Biochemist: The target is a toprim domain-containing protein from Pseudomonadota: MSGVTQAEPGRILIAEGFATGVSLHEWFKQPCIVAFNAGNLEPVAKRIRALYPNHELIICGDNDESGAGQKAARAAALAVGGRYLLPPIVRTDFNDTINAWHDAANTEVAV

The starting binder is a nanobody, numbered sequentially rather than by an antibody scheme: EVQLVESGGGLVEAGGSLRLSCVASGLTFSLYVMAWFRQVPGQEREFVSHINWSGGSTYYADSVKGRFTISRDNAKNAMYLQMNELKPDDTAVYYCAANKFEFSDTGYPRDYRFWGQGTQVTVSS

Backbone model:
Amino acid sequence: MSGVTQAEPGRILIAEGFATGVSLHEWFKQPCIVAFNAGNLEPVAKRIRALYPNHELIICGDNDESGAGQKAARAAALAVGGRYLLPPIVRTDFNDTINAWHDAANTEVAV
Amino acid sequence: EVQLVESGGGLVEAGGSLRLSCVASGLTFSLYVMAWFRQVPGQEREFVSHINWSGGSTYYADSVKGRFTISRDNAKNAMYLQMNELKPDDTAVYYCAANKFEFSDTGYPRDYRFWGQGTQVTVSS
Repeated sequence: MSGVTQAEPGRILIAEGFATGVSLHEWFKQPCIVAFNAGNLEPVAKRIRALYPNHELIICGDNDESGAGQKAARAAALAVGGRYLLPPIVRTDFNDTINAWHDAANTEVAV
Repeated sequence: EVQLVESGGGLVEAGGSLRLSCVASGLTFSLYVMAWFRQVPGQEREFVSHINWSGGSTYYADSVKGRFTISRDNAKNAMYLQMNELKPDDTAVYYCAANKFEFSDTGYPRDYRFWGQGTQVTVSS
């Protein structure tokens, strides 16, 4: 009942696209759920929050010219008391961002 | 192998200045957001300052705003912390940290993947 040693809360990432989810999982070494579209980010985040009330939730939308993924990620994060990832360059093509993340990971394992 | 190496720490009188450097190797530096944290023995690491990939966005803990300035030189793979008007409360080991993602908020050590070994800053009264 009392005196429990505290532990860092678990962390779950929620990504819009599959490729984004793979990259985040490889980088963070943390569980990553893929919502498959921007409209699913908030419903998925709410389900995850209901299952894991004390986990840190980090939402990452795809970065495209419309901004729809980024808006959806921000809205989902606010709805569940989570955080969201900012794009590396405002309004940068997300495919370029994903490729940069993969290139950096490969560079990190080289001698 | 990724390495972050801090330098520039030392002993300084209150009101003085120091400039810390963090030199990175083993990574493509321009793809990383960088931060300074500090730690007093027996306490958790405390956020000091954060700088995005290009240097276009910077953030500071309230306790250092107006006195400390973070900067980076991507051509030299280096980040800096200019510390002015130093106070005894600034005494700590200062750590350089790196991550490739920028979060909607900052200040959490678990957001950073790579860390330096630290440099001691001691401010005498």

What does the site look like?

Structural biologist: On the target, helices supply L24, W27, F28 and W101, next to a strand running from R83 to L86 and the charged residues E8, R11 and E56. The nanobody reaches them mainly through CDR3. All the structures and binding effects we discuss are computed, not measured.

Biochemist: The first candidate changes the binder's F to Y at position 103, in CDR3. What happens?

Structural biologist: F103 rests against the target's F28, I58, R83 and L85. The change is predicted to be neutral, so phenylalanine stays. Tyrosine keeps those neighbours, and its hydroxyl finds no evident partner. Elsewhere, binder N99 loses its hydrogen bond to target W27, while binder R110 loses its bonds to target E8 and P9 and approaches the like-charged R83.

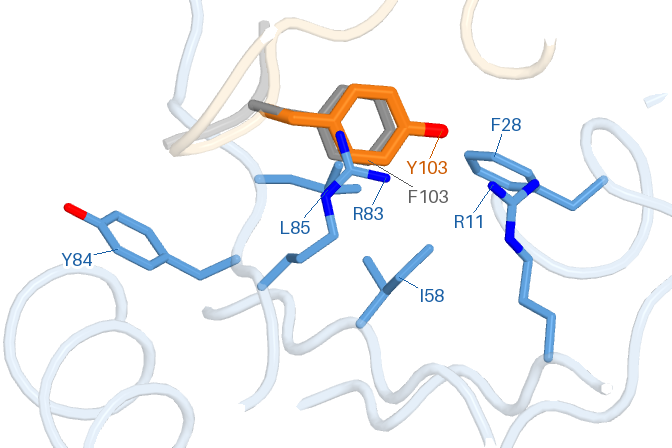
F to Y at position 103, with the old side chain gray, the new one orange and target residues, including F28, I58, R83 and L85, blue. In every panel, a dashed line is a polar contact in that particular model; a bond that most other predictions lack is treated as absent in the text.

Biochemist: What about K to W at position 100?

Structural biologist: This CDR3 lysine lies against the target's W27 and W101. Predicted affinity is much lower with tryptophan, and no reliable pose emerges. A slender, positive side chain suits aromatic faces, and a rigid double ring may not fit the same space.

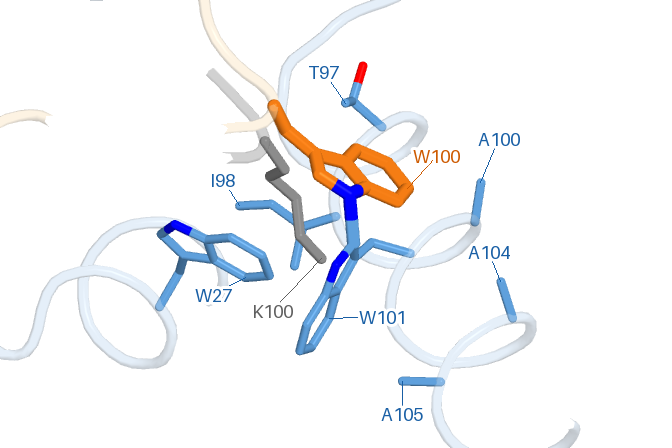
K to W at position 100, near target W27 and W101.

Biochemist: And in CDR2, W to S at position 53?

Structural biologist: W53 covers the target's loop prolines, P87 and P88. The candidate is about level by the score, and the working design keeps tryptophan. Serine makes no lasting contact, the pose shifts, and binder R113 gains a hydrogen bond to the backbone of target W27. Either the proline contact adds little or the rearrangement compensates.

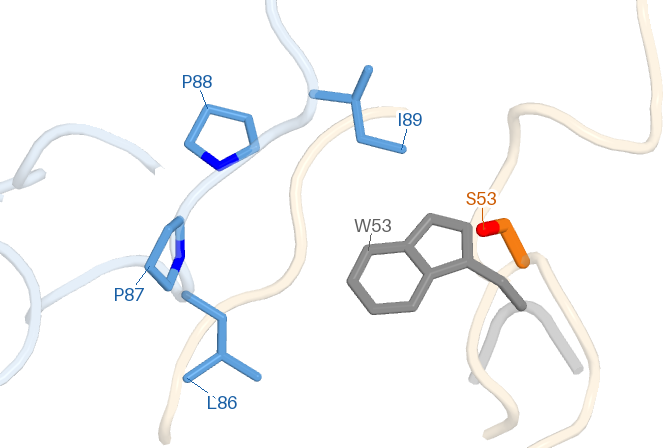
W to S at position 53, near target P87 and P88.

Biochemist: How does Y to S at position 108 fare?

Structural biologist: Y108, in CDR3, leans on the target's R83. Serine brings a predicted loss. It has no persistent contact with the target, which suggests that the ring provides a useful surface for the arginine to lie against.

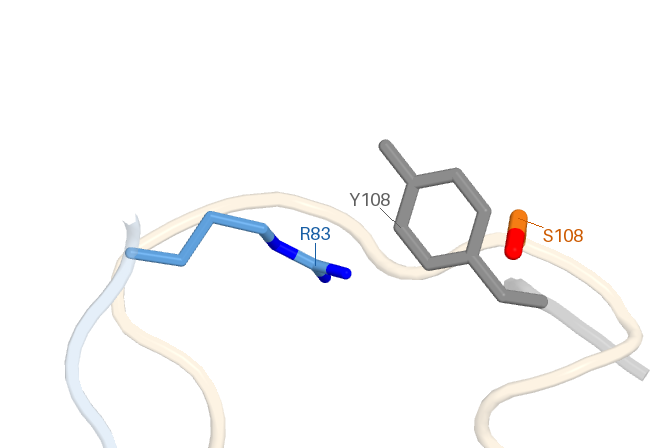
Y to S at position 108, near target R83.

Biochemist: What does E to S at position 102 do?

Structural biologist: This CDR3 glutamate touches the target's L86, and their backbones hydrogen-bond. The change is predicted to be strongly deleterious, leaving the binder's placement uncertain. Serine could make the same backbone bond, so the cost probably lies in losing glutamate's longer side chain or its charge.

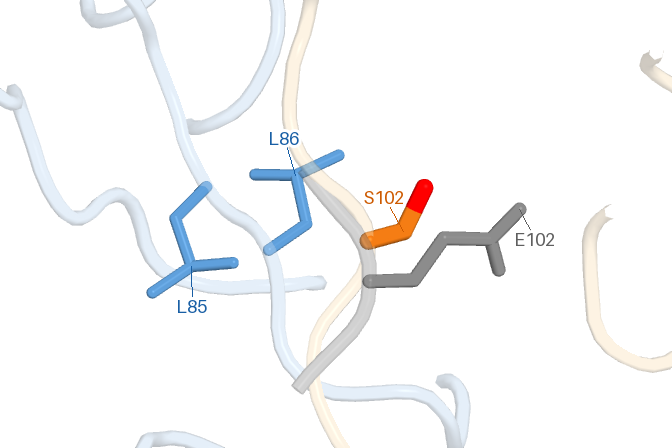
E to S at position 102, near target L85 and L86.

Biochemist: And S to L at position 104, also in CDR3?

Structural biologist: S104 sits against the target's Y84, pairing backbone to backbone while its hydroxyl also bonds to that residue's main chain. Leucine is far inferior by the score and yields no dependable pose. Its greasy side chain cannot replace the hydroxyl's hydrogen bond, which may explain the loss.

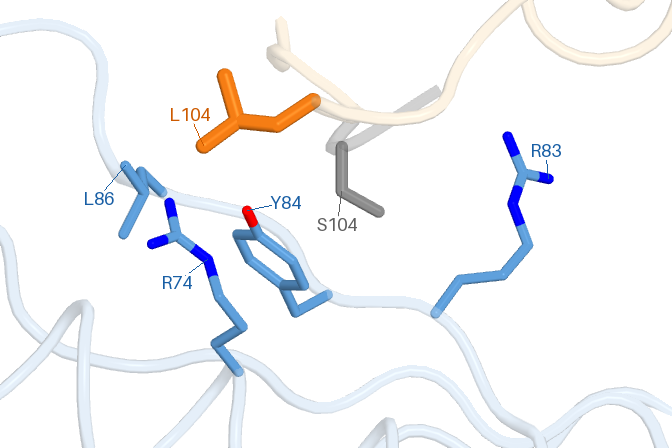
S to L at position 104, near target R83, Y84 and L86.

Biochemist: What follows from D to Y at position 111?

Structural biologist: D111, in CDR3, forms salt bridges with the target's R11 and R83, although the like-charged E56 is close. There is a large predicted loss, with no trustworthy structure to inspect. Removing the negative charge shared by those arginines is the likely cause.

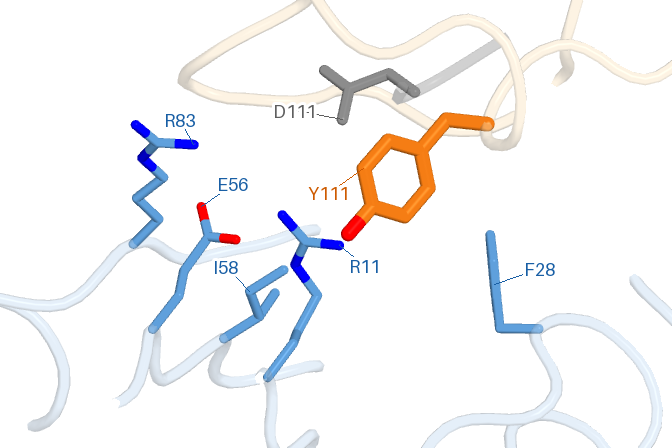
D to Y at position 111, near target R11, E56 and R83.

Biochemist: How about S to N at position 104?

Structural biologist: The serine, again, contacts target Y84 and bonds to its backbone. Asparagine is predicted to be beneficial, and this candidate becomes the working design. It makes the same kinds of contact in a shifted pose. Its amide may meet the strand with better geometry, though the contacts alone do not explain the gain.

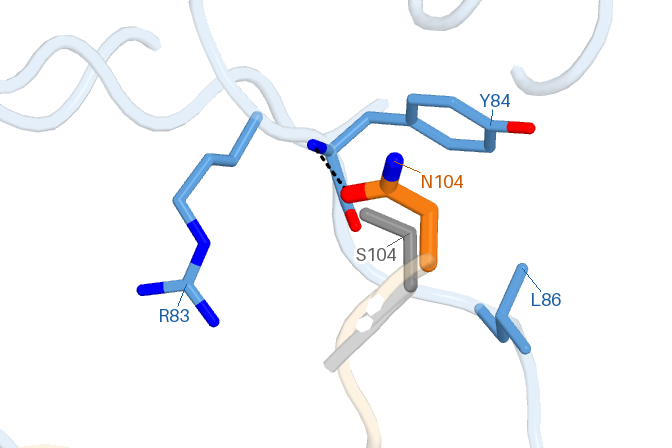
S to N at position 104, near target R83, Y84 and L86.

Biochemist: With that carried forward, what does D to S at position 111 do?

Structural biologist: The aspartate still bridges the target's R11 and R83. Predicted affinity is far lower with serine, and the pose is unresolved. Small serine and bulky tyrosine both do badly here, pointing to charge more than size.

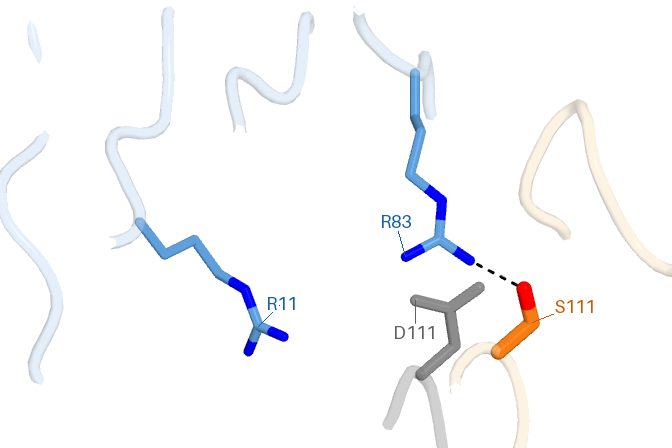
D to S at position 111, near target R11 and R83.

Biochemist: And K to D at position 100?

Structural biologist: In the working design, this lysine contacts the target's W27. Aspartate causes a large predicted loss, and the binder cannot be placed with confidence. Like tryptophan, it lacks both the positive charge and the long flexible chain, so either feature could matter.

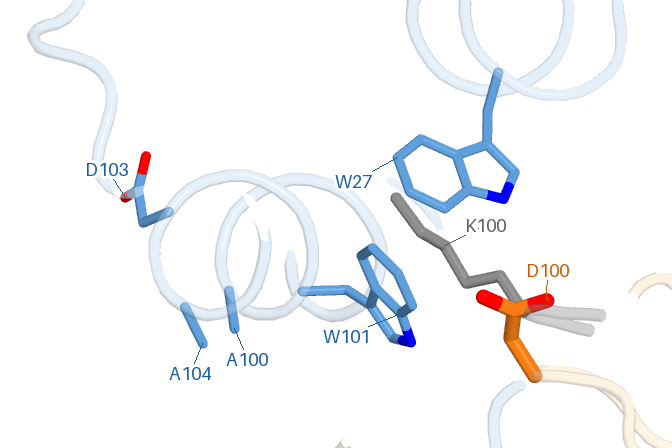
K to D at position 100, near target W27 and W101.

Biochemist: What about N to M at position 104?

Structural biologist: N104 lies against target Y84 and bonds to its backbone through both main chain and side chain. Methionine is predicted to be strongly deleterious, with no convincing pose. Flexibility apparently cannot substitute for a polar group at this strand edge.

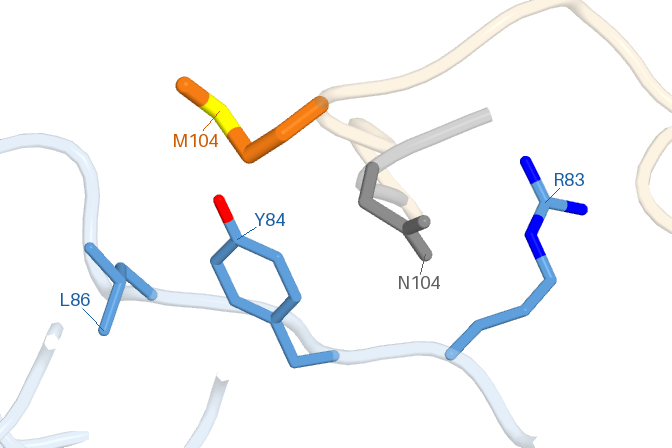
N to M at position 104, near target R83, Y84 and L86.

Biochemist: And N to F at position 104?

Structural biologist: The starting point is the same asparagine, hydrogen-bonded to target Y84. This candidate is far inferior by the score. Phenylalanine touches the target's Y84 and L86, but the hydrogen bonds disappear and the pose moves. Packing is also lost between binder E102 and target L86, binder F103 and target F28, and binder D105 and target R83. The ring seems to disturb the fit of this whole stretch.

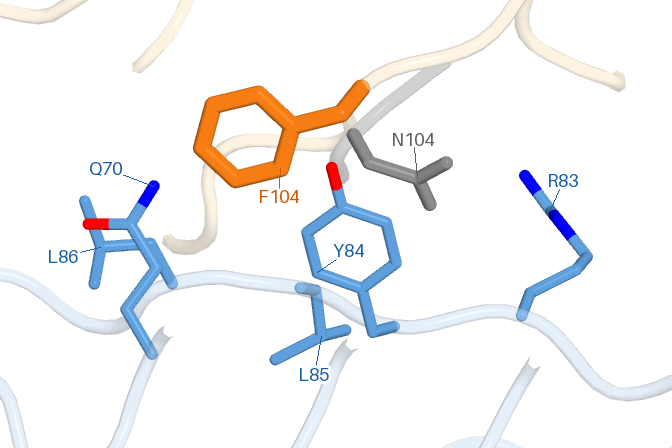
N to F at position 104, near target R83, Y84, L85 and L86.

Biochemist: In CDR1, how does L to Y at position 31 fare?

Structural biologist: L31 touches the target's A100. Predicted affinity is essentially unchanged, so leucine stays. Tyrosine touches the same alanine in a shifted pose, and its ring and hydroxyl appear to add nothing useful.

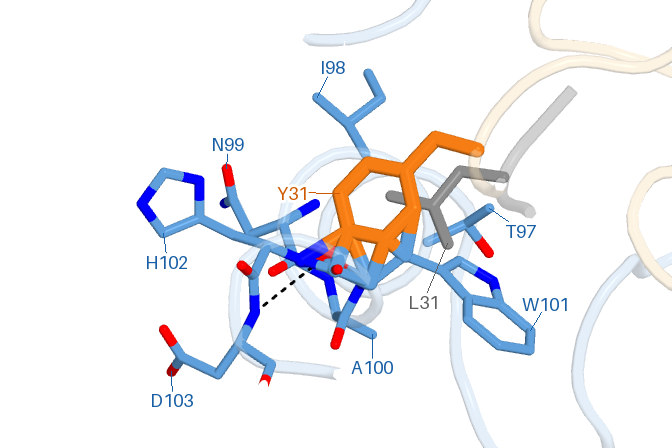
L to Y at position 31, near target A100 and W101.

Biochemist: What about its neighbour, S to K at position 30?

Structural biologist: S30 has no stable contact with the target. The change is predicted to be neutral and is not kept. Lysine finds no steady partner either, presumably remaining in solvent.

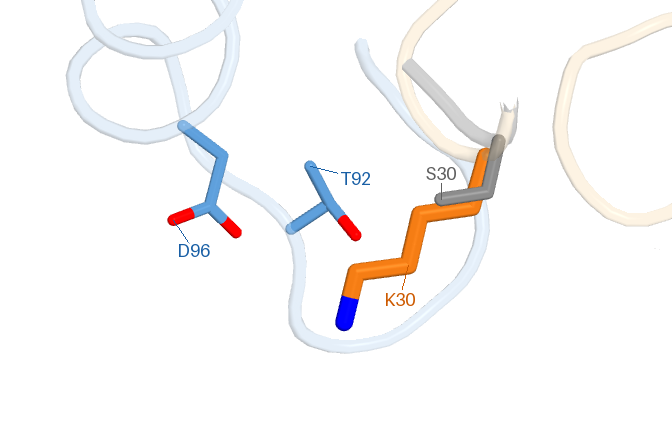
S to K at position 30, with target T92 and D96.

Biochemist: Back in CDR3, what does R to D at position 110 do?

Structural biologist: R110 forms salt bridges with the target's E8 and E56, bonds to the backbone of P9, and lies against E8 and the like-charged R11. The predicted loss is large, and no reliable pose remains. Aspartate would give up arginine's reach and bring a negative charge toward the glutamates, probably turning attraction into repulsion.

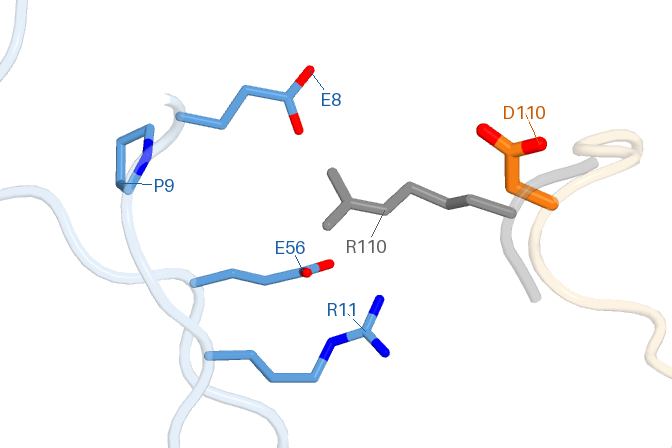
R to D at position 110, near target E8, P9, R11 and E56.

Biochemist: What happens with N to R at position 99?

Structural biologist: This CDR3 asparagine hydrogen-bonds to the target's W27. With arginine, predicted affinity is much lower and the arrangement is uncertain. Arginine may be too long, and its side chain cannot accept a hydrogen bond from the tryptophan's ring NH.

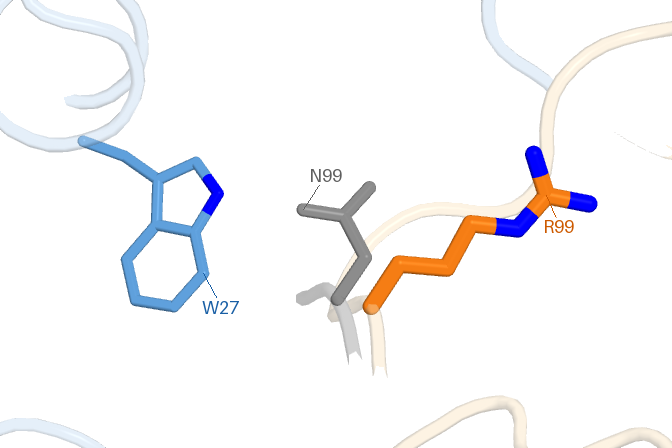
N to R at position 99, near target W27.

Biochemist: And N to D at position 99?

Structural biologist: The asparagine's contact is again that hydrogen bond to target W27. Aspartate is superior by the score and enters the working design. The pose shifts, and D99 keeps the bond while also packing against W27. A carboxylate of similar size may be a better acceptor for the ring NH.

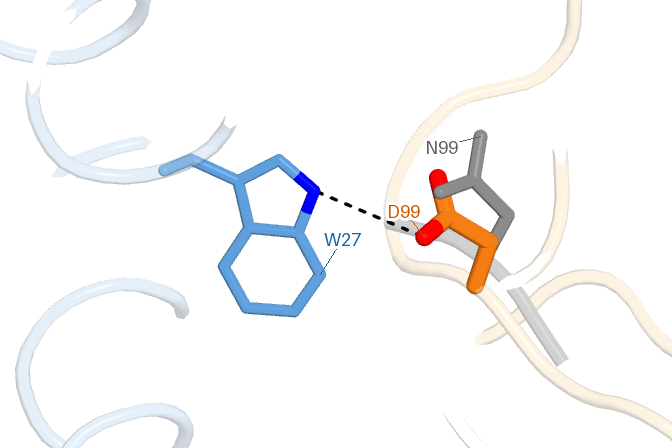
N to D at position 99, near target W27.

Biochemist: Which design comes out best overall?

Structural biologist: The one combining S to N at position 104 with N to D at position 99: EVQLVESGGGLVEAGGSLRLSCVASGLTFSLYVMAWFRQVPGQEREFVSHINWSGGSTYYADSVKGRFTISRDNAKNAMYLQMNELKPDDTAVYYCAADKFEFNDTGYPRDYRFWGQGTQVTVSS

Its predicted affinity is much higher than the starting design's, though confidence in the modelled interface is moderate.

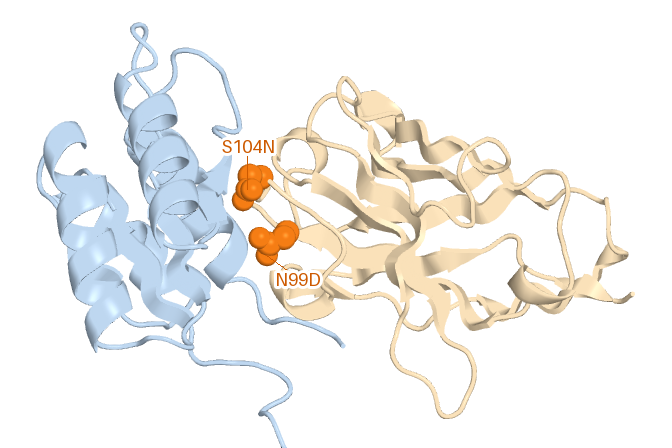
The final complex, with the target pale blue, the binder pale orange and the changed side chains, D99 and N104, as orange spheres.

Biochemist: So what does this target want from a binder?

Structural biologist: The predictions favor a CDR3 that matches each part of the site. Beside the target's W27, they favor a short hydrogen-bond acceptor at binder position 99, preferably aspartate, and lysine at 100. Binder F101 and F103 cover the hydrophobic surface around target F28 and L85. Tyrosine is tolerated at 103, while the role of F101 is inferred from contacts alone.

Along the target's strand, binder positions 102 and 104 pair with the backbone, yet their side chains matter too. Glutamate is favored over serine at 102, and a compact polar residue at 104, with asparagine ahead of serine. The charged patch favors binder R110 facing target E8 and E56, binder D111 bridging target R11 and R83, and binder Y108 against that same R83.

The predictions argue against leucine, methionine or phenylalanine at binder position 104, arginine at 99, tryptophan or aspartate at 100, serine at 108, charge reversal at 110 and charge removal at 111. Positions 30, 31 and 53 tolerate the changes tried, without a predicted gain.